Interface edits in a nanobody directed at a Sphingobacteriales response regulatory domain

The target is a response regulatory domain-containing protein from Sphingobacteriales, possibly represented here by a single domain. The site is a largely hydrophobic helical surface bordered by loops.

Target sequence: MRNKVLVIEDEPIIGEMMCILLEMEGYKVVSLSDTAWARRKLEANDIALVMLDLNLGGENGQSMCSYIKQQPDFKDIPVILVSGSTDLEKIAADCGADDYLAKPFDLKDFVSKVNKWTGAGAAA

Starting nanobody sequence: EVQLVESGGGLVQAGGSLGLSCSASGLTDNILSMGWYRQAPGKQREFVARIFGDNITRYADTVKGRFTISRDNAKNTVYLQMNSLKPEDTAVYYCSSVRWSGPEYWGQGTLVTVSS

A model of the two together, with the target as the first chain:
């Protein structure tokens, strides 16, 4: 069963919170603070979902989302964009993201979105 | 700005218990997390415990099962209940707060001394 979530978030405490929430829901987490190793993690792991922050310390999370959606091996992996940007819905549409989550977010909304897109977490 | 004030430090015998509190004031909107760190003489500041929201917690391995972090959201106060204290728990304990954006804020610290 695929239950690994890739989290790309450069703010350590926000990343830690996401990891805790996912682990509490039974997911395994692969965590990155930037996109440098994202391709290798996607290749080496059976990733069910990507949580991708738009603002990664000057990096463009939108470009990483577009990259994932253009790759035959990865394009079917759901990507949820996370950001405090007011344009988040448009950016998600432009890069082909499957969903988005605005910061600050309710912790229950985070879990609900993850479970929606993994399908496997929706049991029970 | 956020101001953090710790209280509850003191001298306690090994095996004893002590409760710390930390009150946040000022611009407390969007506090994502509050937590505790400690610094023993000659050592680097180390993580002790953190709470997100009402009840999502994380602990350093060295304190799991002995320390409990909790939060009173109505007063923006975080608590650290310390049980089964050991001499190696002796340190200045610092409260911290993290907002969804902006800098991390720190209290002035409160000294906990655990005597054998």
């Amino acid at each position: 069963m695929r239950n690994k979530v890739l989290v790309i978030e450069d703010e350590p405490i926000i990343g830690e919170m996401m990891c805790i929430l996912l682990e509490m829901e039974g997911y395994k987490v692969v965590s990155l603070s930037d996109t440098a190793w994202a391709r290798r993690k996607l290749e080496a792991n059976d990733i069910a979902l990507v949580m991708l922050d738009l603002n990664l310390g000057g990096e463009n999370g939108q470009s990483m989302c577009s990259y994932i959606k253009q790759q035959p091996d990865f394009k079917d992996i759901p990507v949820i964009l996370v950001s405090g940007s007011t344009d988040l819905e448009k950016i998600a549409a432009d890069c082909g993201a499957d969903d988005y989550l605005a910061k600050p977010f309710d912790l229950k909304d985070f879990v609900s979105k993850v479970n929606k897109w993994t399908g496997a977490g929706a049991a029970a | 700005e956020v101001q953090l004030v710790e209280s509850g430090g003191g001298l306690v015998q090994a095996g004893g218990s002590l409760g710390l509190s930390c009150s946040a004031s000022g611009l407390t909107d969007n506090i994502l997390s509050m937590g505790w760190y400690r610094q023993a003489p000659g050592k680097q500041r180390e993580f002790v415990a953190r709470i997100f929201g009402d009840n999502i917690t994380r602990y350093a391995d060295t304190v799991k099962g002995r320390f409990t972090i909790s939060r009173d959201n109505a007063k923006n106060t975080v608590y650290l209940q310390m049980n089964s204290l050991k001499p190696e728990d002796t340190a200045v304990y610092y409260c911290s707060s993290v907002r969804w954006s902006g800098p991390e804020y720190w209290g002035q610290g409160t000294l906990v001394t655990v005597s054998s």

Numbering is sequential along each chain and follows no antibody scheme. On the target, helices contribute Ile13, Ile14, Glu16, Met17, Ile20, Leu21, Met24 and Leu107, while loops contribute Glu11, Lys103, Pro104 and Phe105. All structures and the effects of all edits are inferred from computational predictions, not measured. Each design edits the current lead, initially the starting nanobody, and is compared with it.

1. The first design combines I56F and W100R. The binder's CDR2 Ile56 lies against target Ile20, Leu21 and Met24, and its CDR3 Trp100 covers target Ile14, Met17, Lys103, Pro104 and Phe105. The pair is predicted to be severely damaging, leaving no reliable pose. Placing a charge on a mostly nonpolar patch near a lysine is a plausible cause, although the larger Phe56 may contribute.

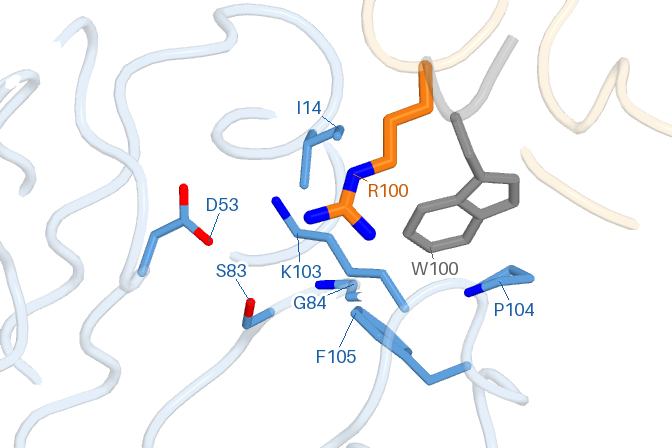
W100R is overlaid on the earlier pose near target Ile14, Lys103, Pro104 and Phe105, with the old side chain gray, the new one orange and target residues blue. Throughout, dashed lines are the polar contacts of just the one model drawn; the text goes by what most predictions agree on, which may be fewer bonds.

2. S33L enlarges a CDR1 serine that only grazes target Ile13. The design comes out behind in the prediction. Leu33 now rests on Ile13, but binder Arg50 and Val98 both lose contact with it, suggesting that the leucine crowds out its neighbors.

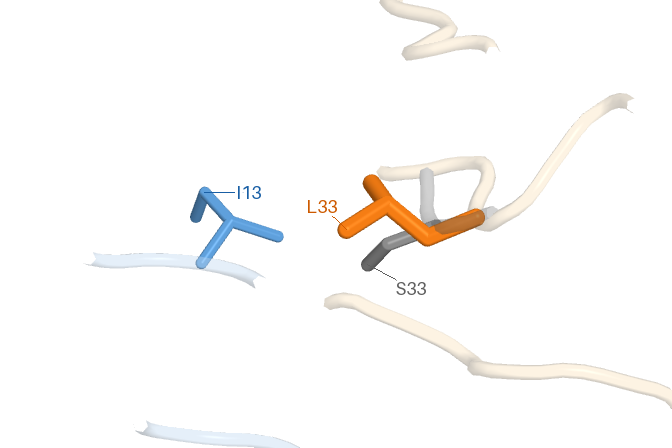
S33L is shown with target Ile13.

3. S33R replaces the same serine at the edge of target Ile13, and T57S changes a CDR2 threonine with no consistent target contact. This design falls far behind, and its placement is uncertain. A long, charged side chain probably fits poorly beside Ile13, though the edits are not separated.

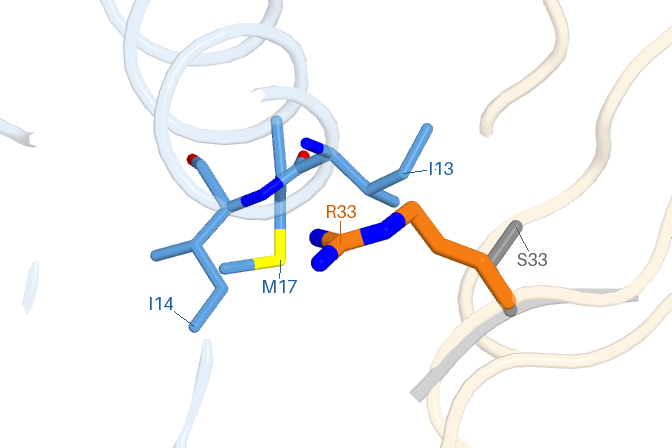
S33R is overlaid on the earlier pose beside target Ile13, Ile14 and Met17.

4. R58H replaces a CDR2 arginine that lies against target Glu16 and Ile20 and forms a salt bridge with Glu16. The edit is predicted to be advantageous, and the design becomes the current lead. His58 keeps both contacts and hydrogen-bonds to Glu16. A compact polar group may suffice because binder Arg50 already pairs with that charge.

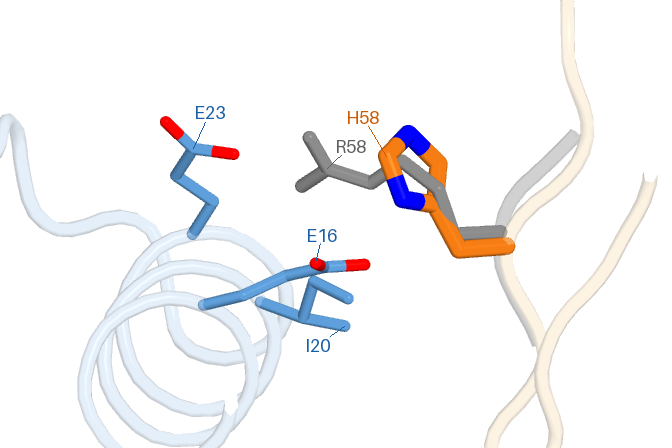
R58H is shown with target Glu16, Ile20 and Glu23.

5. R50G and H58T alter both CDR2 residues that bond to target Glu16; Arg50 also touches target Ile13, and His58 target Ile20. The prediction puts this design far behind, with no dependable pose. Glycine cannot form the salt bridge and threonine may be too short for the hydrogen bond, probably leaving Glu16 without a partner.

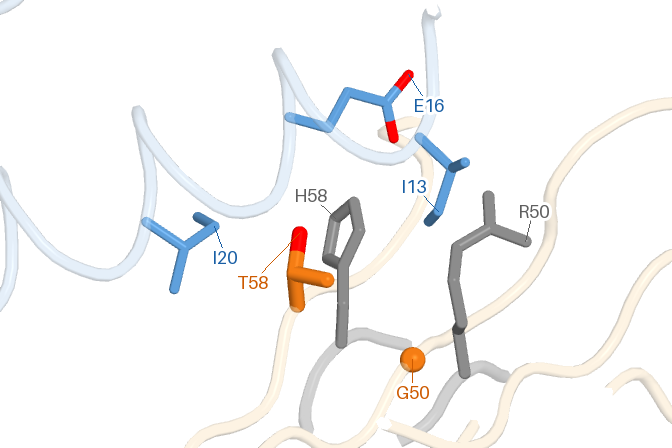
R50G and H58T are shown with target Ile13, Glu16 and Ile20.

6. L32E replaces the CDR1 leucine resting on target Ile14 and Met17. This single edit is predicted to be highly damaging, and the model cannot place the nanobody with confidence. Burying a carboxylate against nonpolar side chains likely costs hydration with nothing to compensate.

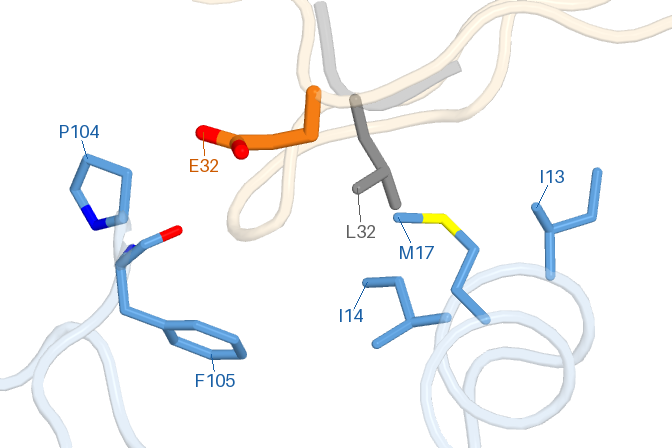
L32E is shown with target Ile13, Ile14 and Met17.

7. F52V and I56L both lie in CDR2. In the current lead, Phe52 contacts target Ile13, Glu16 and Met17, and Ile56 contacts target Ile20, Leu21 and Met24. The design comes out far behind and lacks a convincing pose. Both replacements are hydrophobic, so lost volume at 52 or altered branching at 56 is the likely problem.

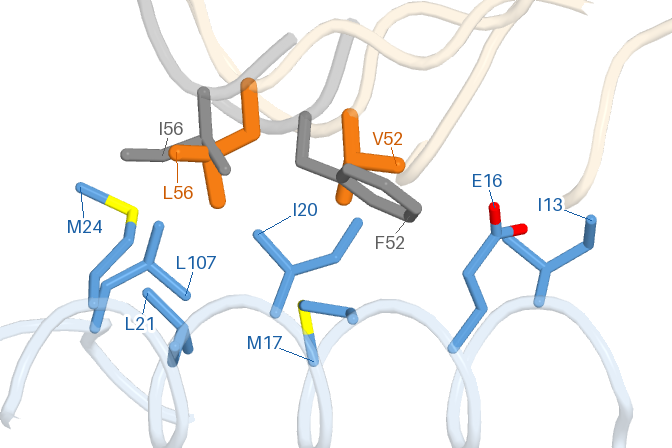
F52V and I56L are shown with target Ile13, Met17, Ile20, Leu21 and Met24.

8. F52M alone replaces the ring lying on target Ile13, Glu16 and Met17. It is predicted to be damaging. Met52 retains only the Met17 contact, suggesting that a flexible chain substitutes poorly for a broad, rigid ring.

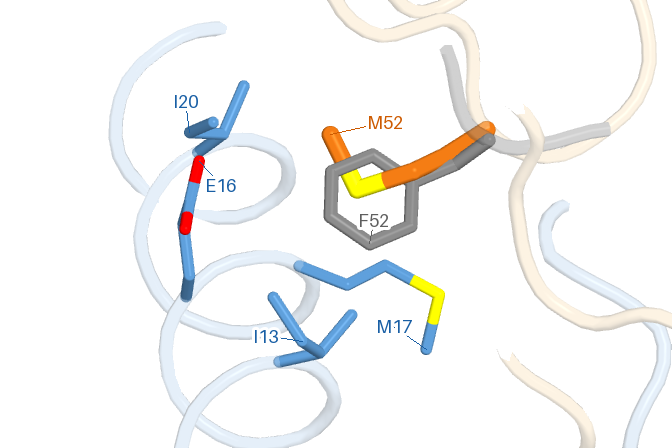
F52M is shown with target Ile13, Glu16, Met17 and Ile20.

9. W100V changes the CDR3 tryptophan, which in the current lead spans target Met17, Lys103, Pro104 and Phe105. The predicted damage is large, and no reliable pose emerges. Valine is nonpolar but presumably too small to reach both helix and loop.

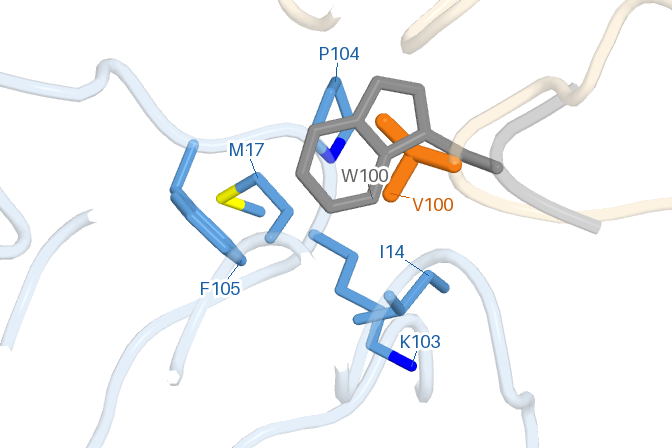
W100V is shown with target Met17, Lys103, Pro104 and Phe105.

10. V98S replaces a CDR3 valine touching target Ile13, while W100M replaces the tryptophan between target Met17 and the Lys103–Phe105 loop. Together they come out far behind, with the complex poorly defined. Given design 9, losing the indole ring could be enough, and the serine's effect remains unknown.

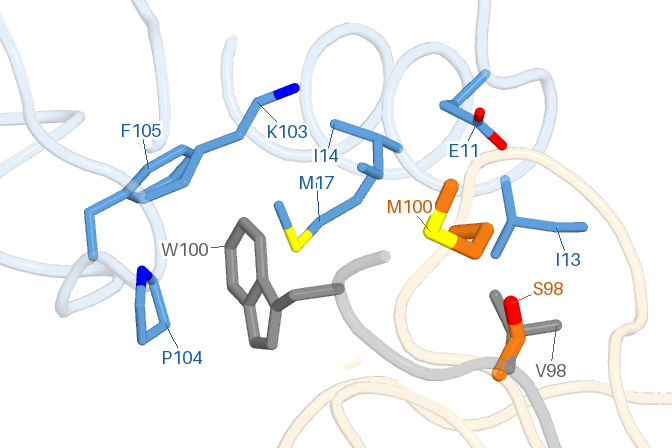
V98S and W100M are overlaid on the earlier pose near target Ile13, Met17, Pro104 and Phe105.

11. L32F enlarges the leucine on target Ile14 and Met17, and H58N replaces the histidine contacting target Glu16 and Ile20. The combination is predicted to be damaging. Phe32 keeps the leucine's contacts and adds target Leu21, but Asn58 touches target Met24 instead of Glu16 and Ile20. The nanobody may have shifted, trading a hydrogen bond for extra packing.

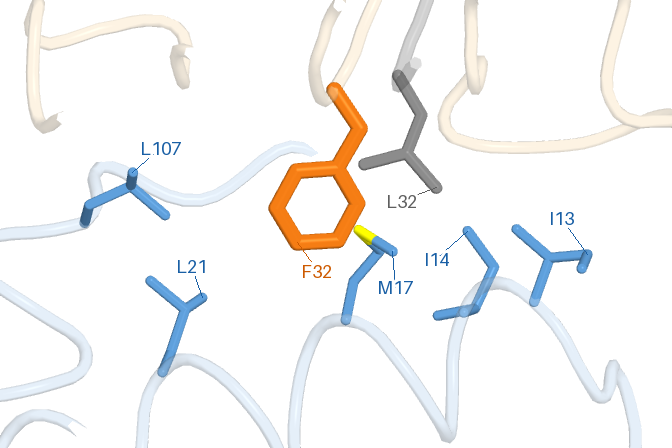
L32F is shown with target Ile14, Met17 and Leu21.

12. R50W removes the arginine that touches target Ile13 and pairs with Glu16, and F52I removes the ring on target Ile13, Glu16 and Met17. The design ends up far behind in the prediction, without a trustworthy pose. Either the lost salt bridge or the smaller surface at 52 could be responsible.

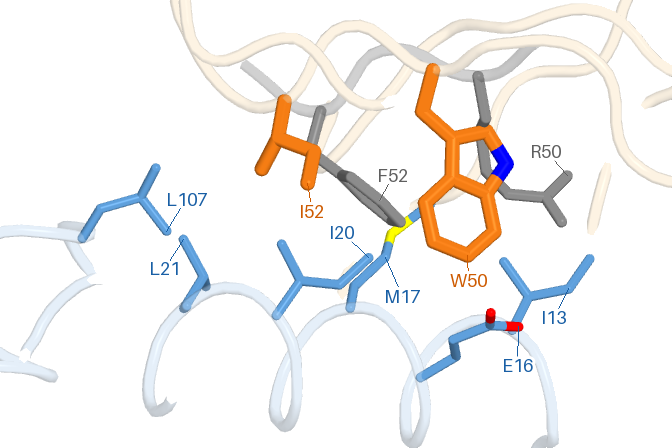
R50W and F52I are shown with target Ile13, Glu16 and Met17.

13. S33A changes the serine that grazes target Ile13, and P103A replaces a binder CDR3 proline with no persistent target contact. The design comes out ahead in the prediction, and both edits enter the current lead. Neither position gains a contact, but binder Arg50 now packs against target Glu16 alongside its salt bridge. The benefit may be indirect, perhaps through loop shape, and cannot be assigned to either edit.

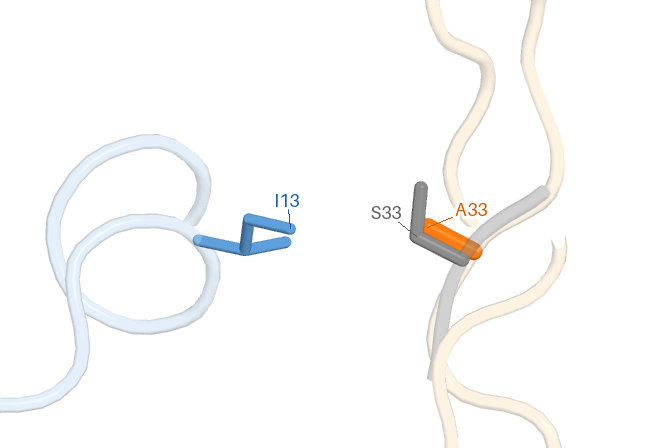
S33A is shown with target Ile13.

14. F52M again replaces the ring on target Ile13, Glu16 and Met17, now with V98Y at the valine touching target Ile13. The prediction places this design behind. Both new residues retain their predecessors' contacts, but binder Arg50 loses its packing against Glu16. Design 8 suggests that methionine accounts for at least part of the decline.

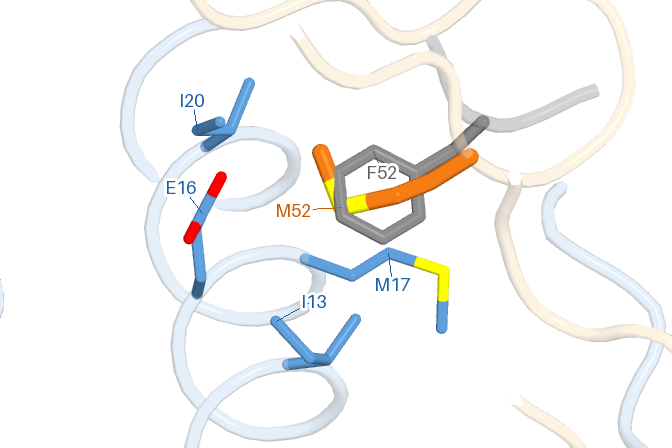
F52M is shown with target Ile13, Glu16 and Met17.

15. N30T replaces a CDR1 asparagine that just brushes target Pro104. The edit is predicted to be tolerated, and the current lead stands. Thr30 sits more fully against Pro104, but this peripheral contact apparently adds little.

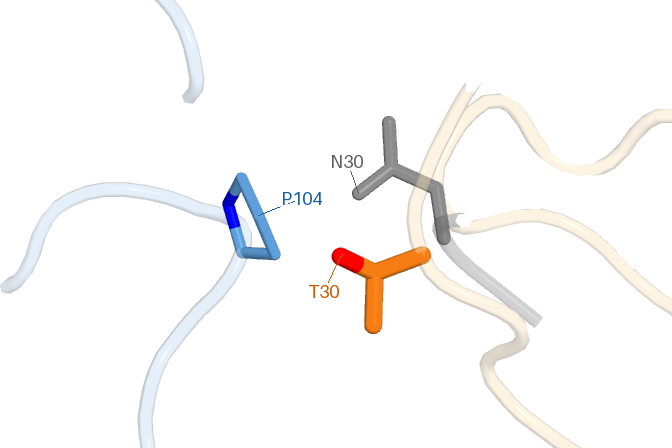
N30T is shown with target Pro104.

16. W100L puts leucine in place of the tryptophan covering target Met17, Lys103, Pro104 and Phe105. It is predicted to be strongly damaging, with no well-defined pose. Taken with the other replacements here, this suggests a need for a large, flat surface beyond simple hydrophobicity.

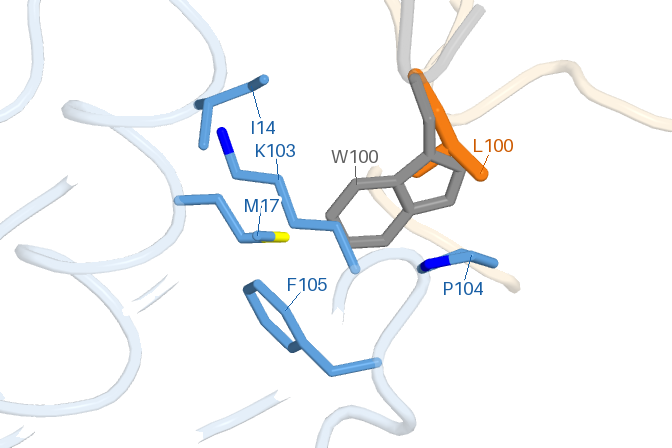
W100L is shown with target Met17, Lys103, Pro104 and Phe105.

17. N30A shortens the asparagine near target Pro104, and V98S replaces the valine on target Ile13. The pair is predicted to be advantageous and is carried into the current lead. Ala30 rests on Pro104, Ser98 still touches Ile13, and binder Trp100 regains target Ile14. Smaller neighbors may let the tryptophan settle, although neither edit is isolated. The result also points to W100M as the main liability in design 10.

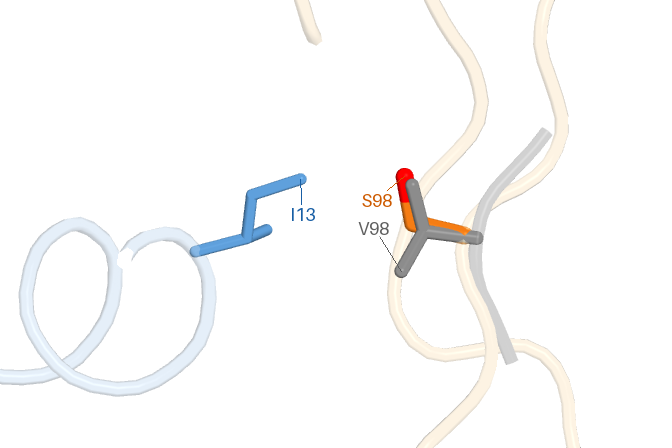
V98S is shown with target Ile13.

18. H58N alone replaces the histidine that hydrogen-bonds to target Glu16 and touches Ile20. The prediction is essentially unchanged, and His58 is retained. Asn58 reproduces the bond and both contacts, as its amide can also donate hydrogen bonds. This implicates L32F in design 11, though the background differs.

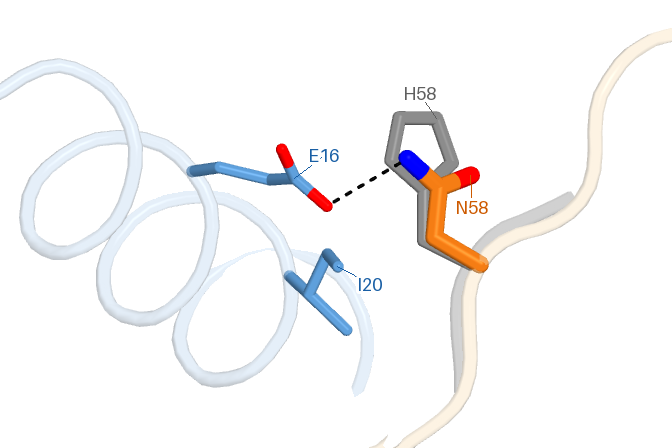
H58N is shown with target Glu16 and Ile20.

19. F52Y adds a hydroxyl to the ring on target Ile13, Glu16 and Met17, and H58W enlarges the histidine on target Glu16 and Ile20. The design comes out behind in the prediction. Tyr52 gains hydrogen bonds to Glu16 and the Ile13 backbone. Trp58 keeps the packing but loses the hydrogen bond, and binder Arg50 no longer packs against Glu16. Crowding around the glutamate may outweigh the new bonds.

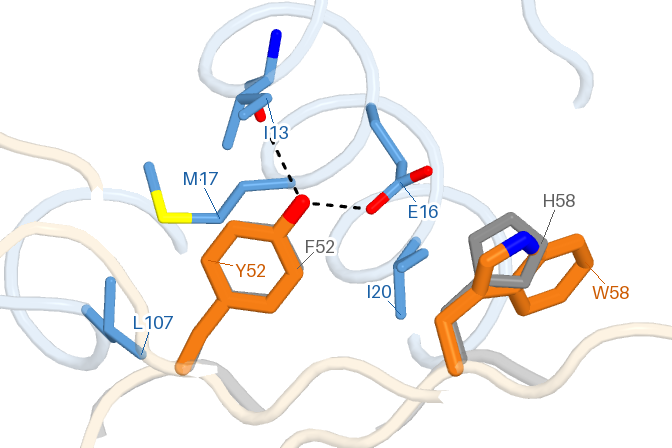
F52Y and H58W are shown with target Ile13, Glu16, Met17 and Ile20.

The best design overall is design 17, which carries N30A, S33A, R58H, V98S and P103A. It comes out far ahead of the starting nanobody, with a confidently predicted interface.

Final nanobody sequence: EVQLVESGGGLVQAGGSLGLSCSASGLTDAILAMGWYRQAPGKQREFVARIFGDNITHYADTVKGRFTISRDNAKNTVYLQMNSLKPEDTAVYYCSSSRWSGAEYWGQGTLVTVSS

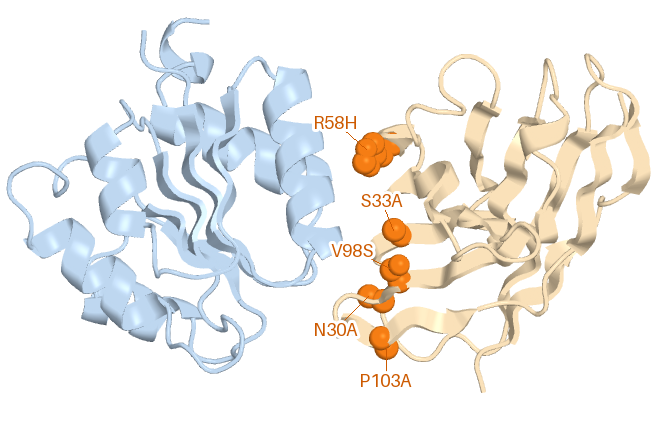
The final complex shows the target in pale blue and the binder in pale orange, with side chains that differ from the start as orange spheres.

For this target, the predictions favor closely fitted hydrophobic side chains. Binder Trp100 bridges target Ile14 and Met17 to the Lys103–Phe105 loop, Phe52 covers target Ile13, Glu16 and Met17, and Leu32 rests on target Ile13, Ile14 and Met17. Binder Ile56 covers target Ile20, Leu21 and Met24, though it is never edited alone. Target Glu16 appears best served by a salt bridge from binder Arg50, likewise edited only in pairs, and a compact hydrogen-bond donor at 58, either histidine or asparagine. Small residues suit binder positions 30, 33 and 98.

The predictions argue against smaller replacements for either aromatic ring, charge on the nonpolar patch, bulk at binder position 33, and leaving target Glu16 unpartnered. Added contacts are not favored when they come at the expense of existing ones.